# Side-chain recognition between a minibinder and a DUF4265 protein

The target, a DUF4265 domain-containing protein from Actinomycetes: MSGELVKVVFRLPQDESGWPPVGAESMWANRRNADCVALNNIPFFVRGFASGDVVRVAADDDGVLWVEEVVEFSDNCTIRIIPIGGGGEVAARQAVLDAFAPLGVEGEGLAQFNLVALHVPASADLHAVKRLVVAGEEEGRWHYEEGSVTDEWRAAAGL

The starting design, a 63-residue minibinder: RKMTFQEAFFEIGRERGLETSEEIAQYLQDHEDEIEVGLNARDLTEEERRLRREGYSFRAPKR

Folding the sequences together gives this model.
């Protein structure tokens, strides 16, 4: 069920190391009802949220919709990658997308920091996806982090 | 020791002269049109560039 597209904003508190280095992240979402939206973009910075999650929002005095909490988990995972080397940065990010696409994984790029955010649908072969992610890090092809993952992902062998 | 994801992110910032959170945030806002969606990690089309000159925010819905 697809609703009106609206912009929503995450507050991003920084930890003592300065991460994340921005105080807010916005993205598009589909309205589900007065209080809830389904996330439509892949998060670049916020942790604990994935594309497809249904979240509660609240408007401030200026009408900005701030995300408060997940009300229905999508069970999708968010994985973030910064490729290492590989010629030009555009080609390196595209190579990441191409490597994961056969596994049903989609991505969004943040060119400014050579970052690829990956959407891993709950229906994907999580063992195959995690194996590729872990192998890339072990072989020095990229750095990665887990933006939002499920218990199934954590239990999957990455070997 | 292997560089972490966060260290790699900050290293890219340093290569671009961005030392503080404020500088990084401003840079991302100024370069919003470079956000890529889906498998297409390429430059904006001429139509997309025209829309940006008209003030269109470029992080598009995934649909």
């Amino acid at each position: 069920m697809s609703g009106e597209l609206v912009k929503v904003v995450f507050r991003l508190p920084q930890d003592e190391s300065g991460w994340p280095p921005v105080g807010a992240e916005s993205m598009w979402a589909n309205r589900r009802n007065a209080d809830c939206v389904a996330l439509n973009n892949i998060p670049f910075f916020v942790r604990g949220f994935a594309s497809g999650d249904v979240v509660r929002v609240a408007a401030d005095d200026d009408g900005v919709l701030w995300v408060e909490e997940v009300v229905e988990f999508s069970d999708n995972c968010t994985i973030r990658i910064i490729p290492i080397g590989g010629g030009g940065e555009v080609a390196a990010r595209q190579a990441v997308l191409d490597a994961f696409a056969p596994l049903g994984v989609e991505g969004e790029g943040l060119a400014q920091f050579n970052l690829v955010a990956l959407h891993v649908p709950a229906s994907a072969d999580l063992h195959a996806v995690k194996r590729l992610v872990v192998a890339g890090e072990e072989e020095g092809r990229w750095h990665y982090e887990e933006g939002s993952v499920t218990d199934e992902w954590r239990a999957a062998a990455g070997l | 020791r292997k560089m972490t994801f966060q260290e790699a992110f900050f290293e890219i910032g340093r290569e671009r002269g961005l030392e503080t959170s404020e500088e990084i945030a401003q840079y991302l806002q100024d370069h919003e049109d470079e956000i890529e969606v889906g498998l297409n990690a390429r430059d904006l089309t001429e139509e997309e560039r025209r829309l940006r000159r008209e003030g269109y925010s470029f992080r598009a819905p995934k649909r």

The binder's first two helices lay against a largely nonpolar target surface that included Trp19, Pro21, Phe45, Ile82 and Phe113. The loop after them followed the target's strand around Gly107 and Gly109, and the binder's tail reached toward target Trp28 and Asn41. All structures and outcomes here were computed, not measured. Each candidate was compared with the current lead, initially the starting design.

## 1. Leu28Ile and Leu39Glu

Modelled with the target, the Leu28Ile/Leu39Glu variant seemed no different as a binder, and the lead was unchanged. In helix 2, isoleucine kept leucine's packing against target Phe45, Leu110, Gln112 and Phe113, as might be expected of an isomer. In the following loop, Glu39 gave up contact with target Leu97 and sat near the like-charged Asp98, with no evident net penalty for the pair.

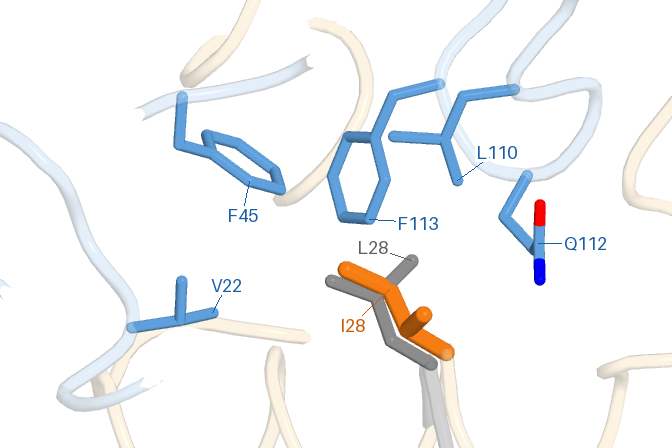
Leu28Ile beside target Phe45, Leu110 and Phe113, with the old side chain gray, the new one orange and target residues blue. Each close-up shows one of several predicted models, with close polar atoms joined by dashes; the text goes by what most predictions agree on, which may be fewer bonds.

## 2. Gln6Trp and Leu39Met

For Gln6Trp with Leu39Met, predicted affinity rose greatly, and this candidate became the current lead. Trp6, in helix 1, kept the contact with target Trp19 and added Ser17. Met39 extended leucine's packing on target Leu97 to Arg93 and Gln94, and its backbone hydrogen-bonded to Gln94. A broad ring and a flexible nonpolar chain plausibly covered more surface, but the pose also shifted, and neither edit can be credited alone.

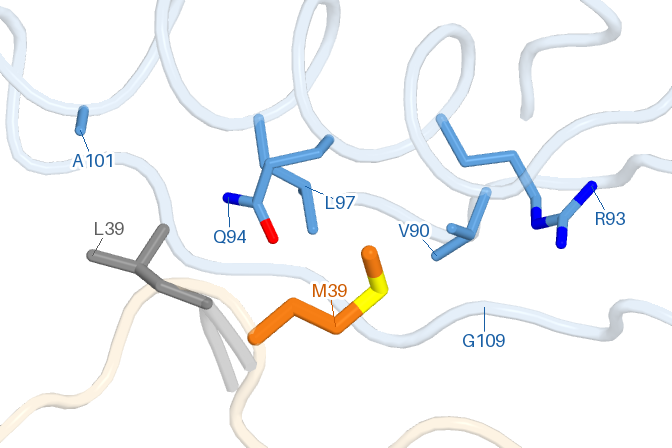
Leu39Met beside target Arg93, Gln94 and Leu97.

## 3. Ile24Met and Arg52Glu

Carrying Ile24Met and Arg52Glu, the binder was predicted to attach far less firmly. Met24, in helix 2, met target Pro21 and Phe113 just as isoleucine had. Arg52, in helix 3, had formed a salt bridge with target Glu108 and a backbone hydrogen bond to Asn41, whereas Glu52 made no lasting contact. Reversing the charge beside an acidic residue was the likelier cause.

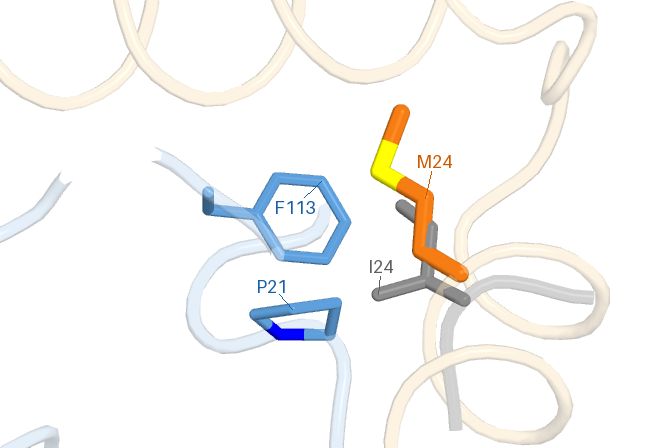
Ile24Met beside target Pro21 and Phe113.

## 4. Phe5Glu and Phe10Tyr

The expected effect of Phe5Glu and Phe10Tyr was much weaker binding. The binder could no longer be placed reliably. In the lead's helix 1, Phe5 had nestled among target Trp19, Ile82, Leu115, His143 and Tyr144, while Phe10 covered Gly18, Trp19 and Pro21. Burying a carboxylate in Phe5's place would probably cost more than adding a hydroxyl to Phe10, though the edits were not separated.

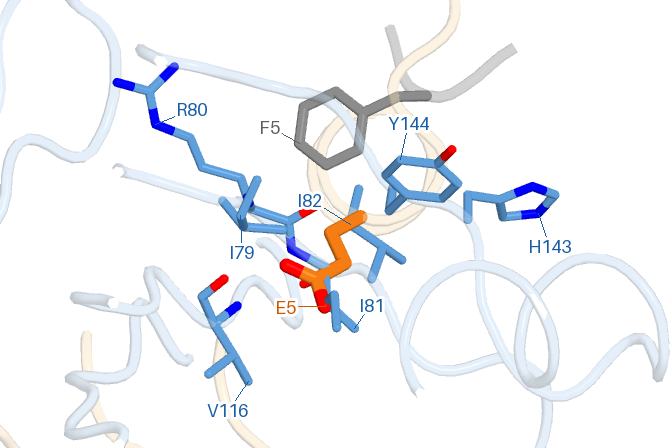
Phe5Glu near target Ile82, His143 and Tyr144, with the variant superimposed on the earlier pose.

## 5. Asn40Ser and Ser57His

The Asn40Ser/Ser57His variant appeared a much weaker binder in the modelled complex. Asn40 had hydrogen-bonded to the target backbone at Val105 and Gly107, but the shorter serine only grazed Gly107. In the tail, His57 lost the backbone hydrogen bonds that serine had made with target Ser26. The pose shifted, perhaps because both loops had lost polar anchors.

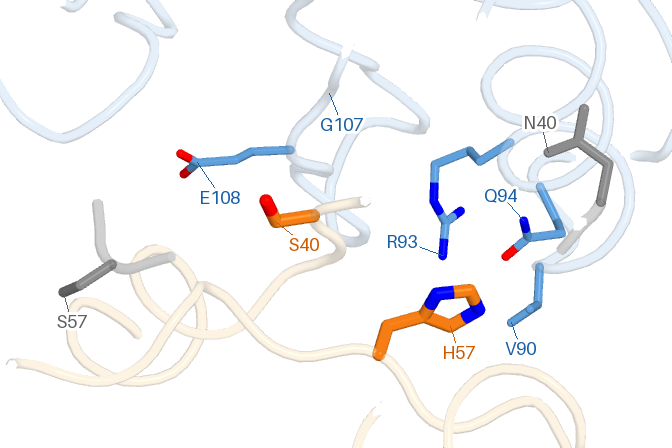
Ser57His and Asn40Ser, with the old binder superimposed on the new pose and target Arg93, Gly107 and Glu108 drawn.

## 6. Met39Glu and Tyr56Phe

With Met39Glu and Tyr56Phe, predicted affinity fell far below the current lead's. Glu39 retained target Leu97 but lost Arg93 and Gln94. Tyr56, in the tail, had packed on target Asn41, Ile42 and Phe44 and hydrogen-bonded to Glu108 and the Ile42 backbone; phenylalanine left that site. Since glutamate had been tolerated in place of Leu39, the loss may reflect methionine's extra contacts, the missing hydroxyl, or both.

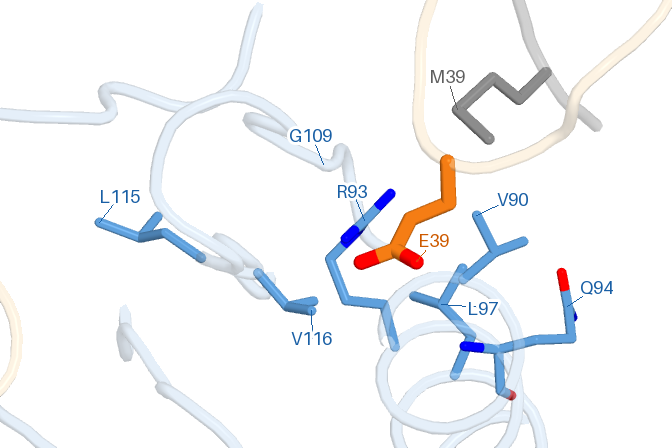
Met39Glu near target Arg93, Gln94 and Leu97, with the old binder superimposed on the new pose.

## 7. Leu51Ile and Ser57Gly

Bearing Leu51Ile and Ser57Gly, the binder was predicted to attach more firmly, and it became the current lead. Ile51, in helix 3, kept a backbone hydrogen bond to target Trp28 but lost leucine's packing there. Gly57 preserved the backbone bonds to target Ser26. These contacts did not explain the gain, although glycine's conformational freedom may have eased the backbone pairing.

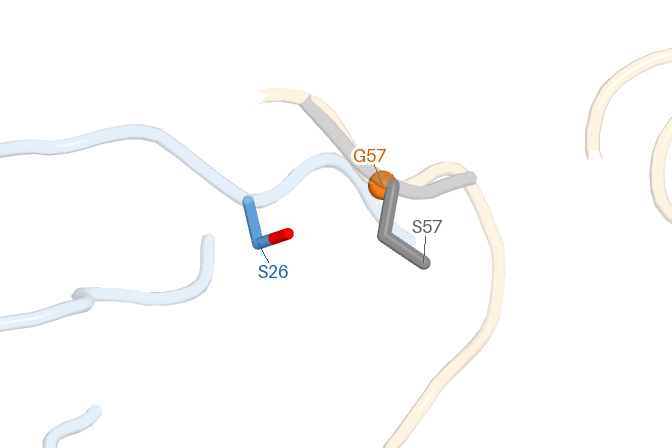
Ser57Gly beside target Ser26.

## 8. His31Asn and Ile51Leu

The predicted effect of His31Asn and Ile51Leu was weaker binding. Asn31, in helix 2, kept the backbone hydrogen bond to target Gln112 and added packing there, while the restored Leu51 still bonded to target Trp28. Elsewhere, binder Glu36 lost its packing on target Ala111, and binder Arg52 its packing on Glu108. The edited positions themselves offered no clear explanation.

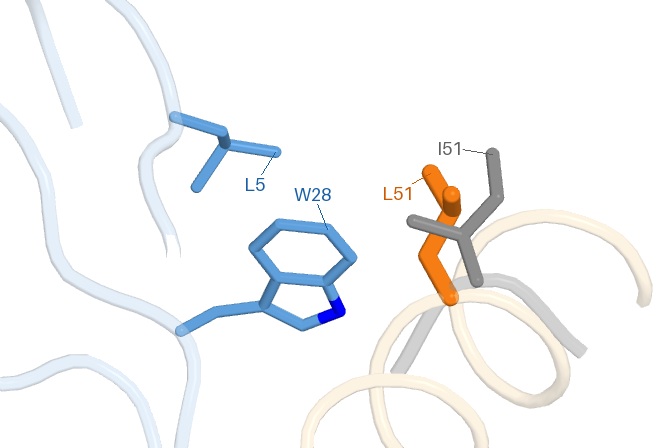
Ile51Leu beside target Leu5 and Trp28.

## 9. Phe10Arg and Gly55Ala

In the modelled complex, the Phe10Arg/Gly55Ala variant seemed a weaker binder. Arg10 abandoned the ring's contacts with target Gly18, Trp19 and Pro21, only brushing Ser17. Ala55, in helix 3, packed on target Met27 and Trp28 but traded glycine's backbone pairing with Met27 for a bond to Ser26. Lost nonpolar cover and a disturbed backbone could each have contributed.

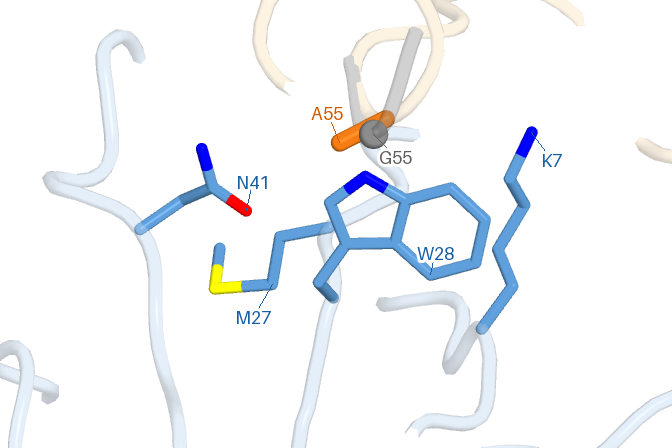
Gly55Ala beside target Met27 and Trp28.

## 10. Ile24Met and Tyr56Arg

For Ile24Met with Tyr56Arg, predicted affinity fell. Met24 again kept its contacts with target Pro21 and Phe113. Arg56 stayed against target Asn41 and Phe44, retained the bond to the Ile42 backbone, and formed salt bridges with Glu25 and Glu108. Despite this charge complementarity, packing loosened at binder Ile35, Val37 and Met39, which may have outweighed the new ion pairs.

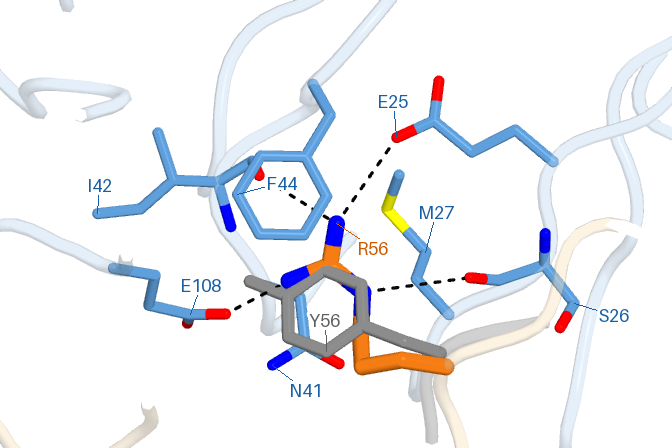
Tyr56Arg among target Glu25, Ile42, Phe44 and Glu108.

## 11. Phe9Ile and Phe58Gln

Carrying Phe9Ile and Phe58Gln, the binder was expected to attach far less firmly. No trustworthy pose emerged. In the lead, Phe9 of helix 1 had contacted target Trp19, Pro21, Phe45, Ile82, Phe113 and Leu115, and Phe58 of the tail had rested on Val22, Glu25, Phe44, Phe45 and Leu110. A smaller branched chain and a polar amide were presumably poor substitutes in these largely hydrophobic sites.

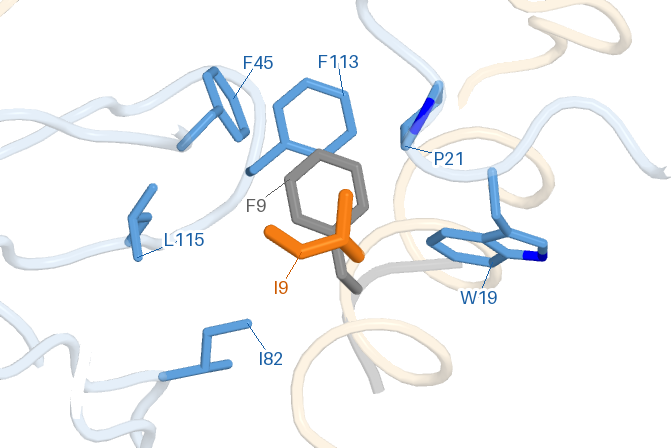
Phe9Ile among target Trp19, Phe45, Ile82 and Phe113.

## 12. Ile35His and Arg63Lys

The expected result of Ile35His and Arg63Lys was weaker binding. In the loop after helix 2, histidine kept isoleucine's contact with target Leu110 and hydrogen-bonded to Gln112, but lost Phe44. The binder's terminal residue only skimmed target Asp62 in either form. This suggested that nonpolar packing at position 35 was worth more than the new polar bond.

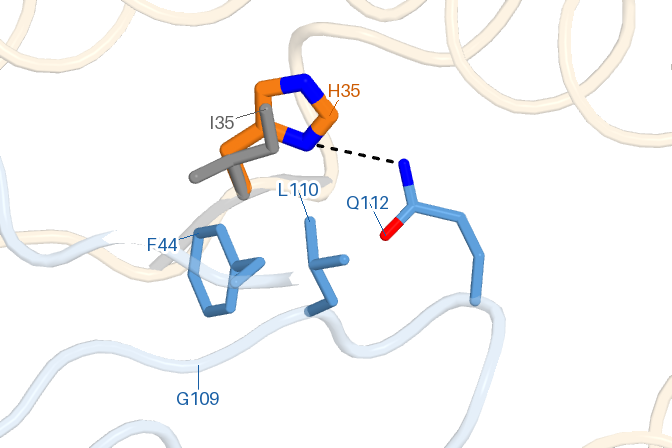
Ile35His beside target Phe44, Leu110 and Gln112.

## 13. Val37Gln and Phe58Leu

Modelled with the target, the Val37Gln/Phe58Leu variant seemed a far weaker binder. The loop residue at position 37 moved from target Glu108 to Phe44. Leu58 retained target Val22, Glu25 and Phe45 but no longer reached Phe44 or Leu110, so hydrophobicity without the ring's size may have been insufficient. Binder Met39 also lost its packing on target Arg93 and Gln94.

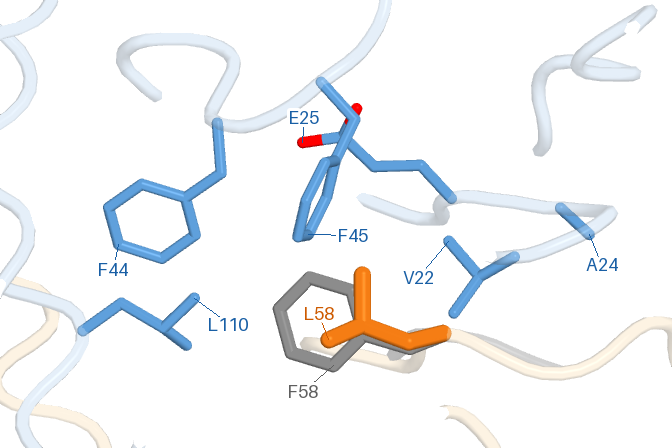
Phe58Leu among target Val22, Phe44, Phe45 and Leu110.

## 14. Glu32Gly and Gly55Arg

With Glu32Gly and Gly55Arg, predicted affinity dropped steeply. Position 32 had only marginal contact with target Gln112 before and after, although glycine could have destabilized helix 2. Arg55 lost the backbone pairing with target Met27, and binder Ile51 and Arg52 lost their backbone bonds to target Trp28 and Asn41. The long side chain may have hindered helix 3 from seating.

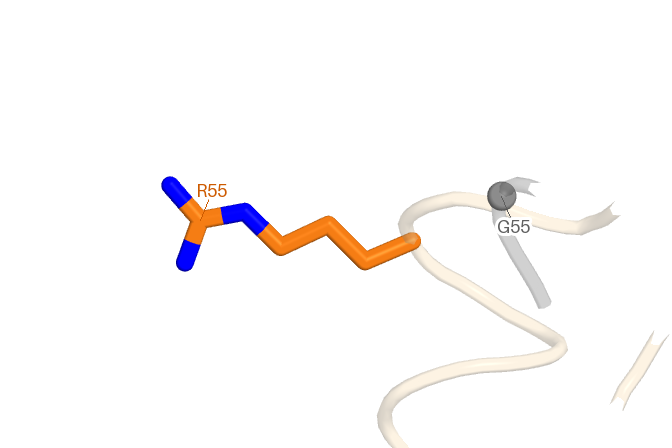
Gly55Arg, with the old binder superimposed on the new pose and no target residue near enough to draw.

## 15. Gly55Phe and Gly57Thr

Bearing Gly55Phe and Gly57Thr, the binder was predicted to attach much less firmly. Both positions kept their backbone pairing, with Phe55 adding packing on target Leu5, Lys7, Met27 and Trp28, and Thr57 adding hydrogen bonds to Lys7 and Ser26. Yet binder Ile51 and Arg52 again lost their backbone bonds. The local gains apparently came at the expense of neighbouring contacts.

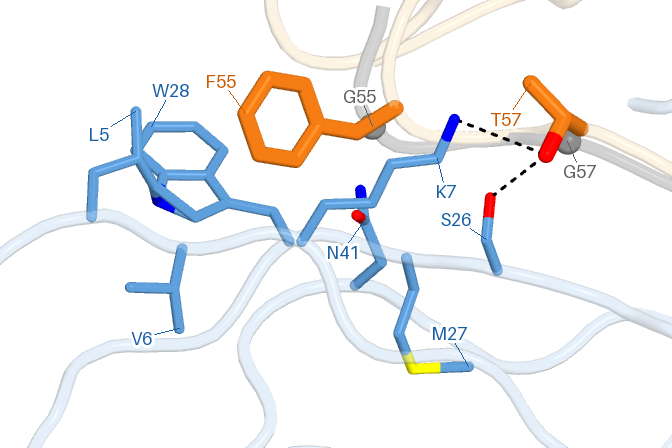
Gly55Phe and Gly57Thr beside target Lys7, Ser26, Met27 and Trp28.

## 16. Glu36His and Asn40Arg

The predicted effect of Glu36His and Asn40Arg was weaker binding. His36 kept the loop's backbone pairing with target Gly109 but replaced the salt bridge to Arg93 with a hydrogen bond. Arg40 exchanged the bond to the target's Val105 backbone for packing on Leu97 and Ala101 and a salt bridge with Asp98. The new ion pair seemingly did not compensate for what was lost.

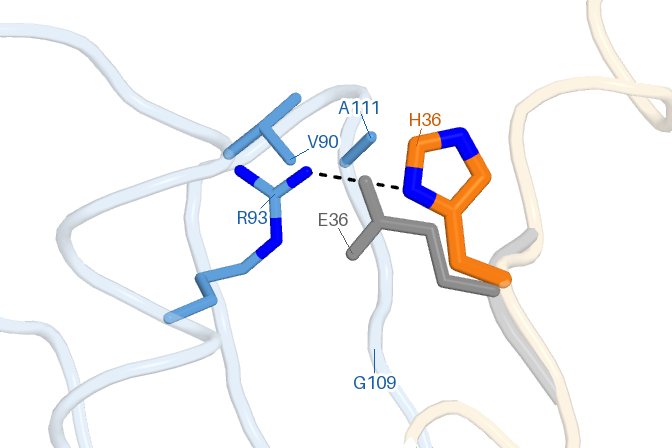
Glu36His beside target Arg93, Gly109 and Ala111.

## 17. Arg16Leu and Tyr56Phe

The Arg16Leu/Tyr56Phe variant appeared a weaker binder when modelled. In helix 1, leucine could not reproduce arginine's hydrogen bond to the target's Gln112 backbone. This time Phe56 stayed against target Asn41, Phe44 and Glu108, but without a hydroxyl it lost the bonds to Ile42 and Glu108. Both edits removed hydrogen-bond donors, a plausible source of the decline.

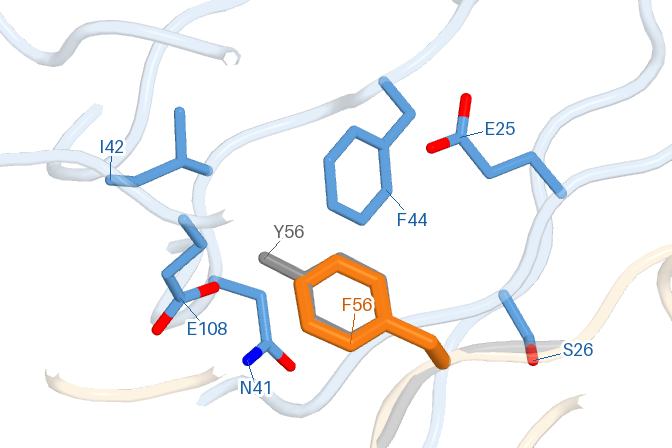
Tyr56Phe among target Asn41, Ile42, Phe44 and Glu108.

## 18. Phe9Leu and Arg59Pro

For Phe9Leu with Arg59Pro, predicted affinity fell sharply. Leu9 kept most of the ring's partners but lost target Leu115. In the tail, Pro59 packed on target Ala24, which arginine had only grazed, while neighbouring binder Phe58 lost target Leu110. An underfilled pocket and a proline-constrained backbone were both possible causes.

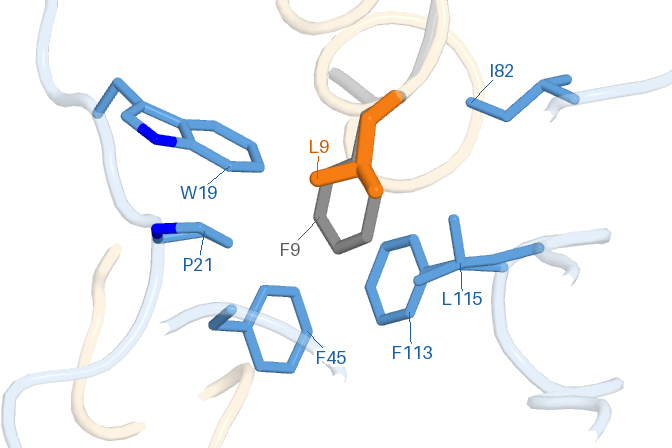
Phe9Leu among target Trp19, Phe45, Ile82 and Leu115.

## What the target wants from a binder

The best design was candidate 7, which carried Gln6Trp, Leu39Met, Leu51Ile and Ser57Gly and was predicted to bind far more strongly than the starting design.

Its sequence: RKMTFWEAFFEIGRERGLETSEEIAQYLQDHEDEIEVGMNARDLTEEERRIRREGYGFRAPKR

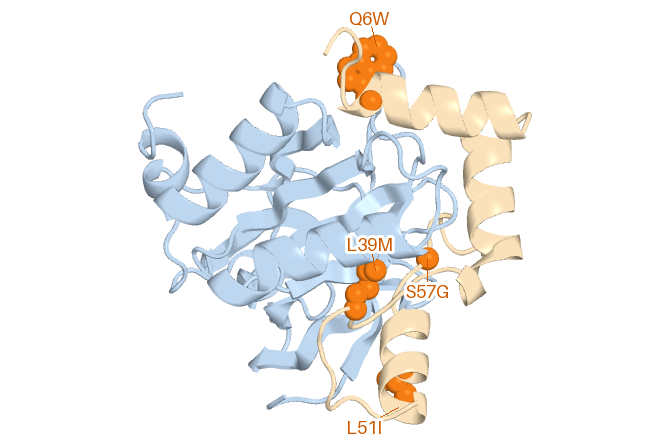
The final complex, with the target pale blue, the binder pale orange and side chains that differ from the start as orange spheres.

Because edits came in pairs, preferences at single positions remain inferences. The predictions favor large aromatic side chains at binder positions 5, 9, 10 and 58, covering the target's nonpolar surface around Trp19, Pro21, Phe44, Phe45 and Ile82. They favor Trp6 together with Met39, and nonpolar packing at binder positions 24, 28 and 35.

Among polar groups, they favor binder Glu36 opposite target Arg93, binder Arg52 opposite target Glu108, and donors at binder Arg16, Asn40 and Tyr56 that reach the target backbone. Glycine is favored at binder position 55 and, alongside Ile51, at 57, where the binder's backbone pairs with target Met27 and Ser26.

The predictions argue against shrinking or charging the aromatic anchors, reversing the charge of binder Arg52, removing the hydroxyl of binder Tyr56, and adding bulk at the paired glycines, even where a larger side chain would make new contacts.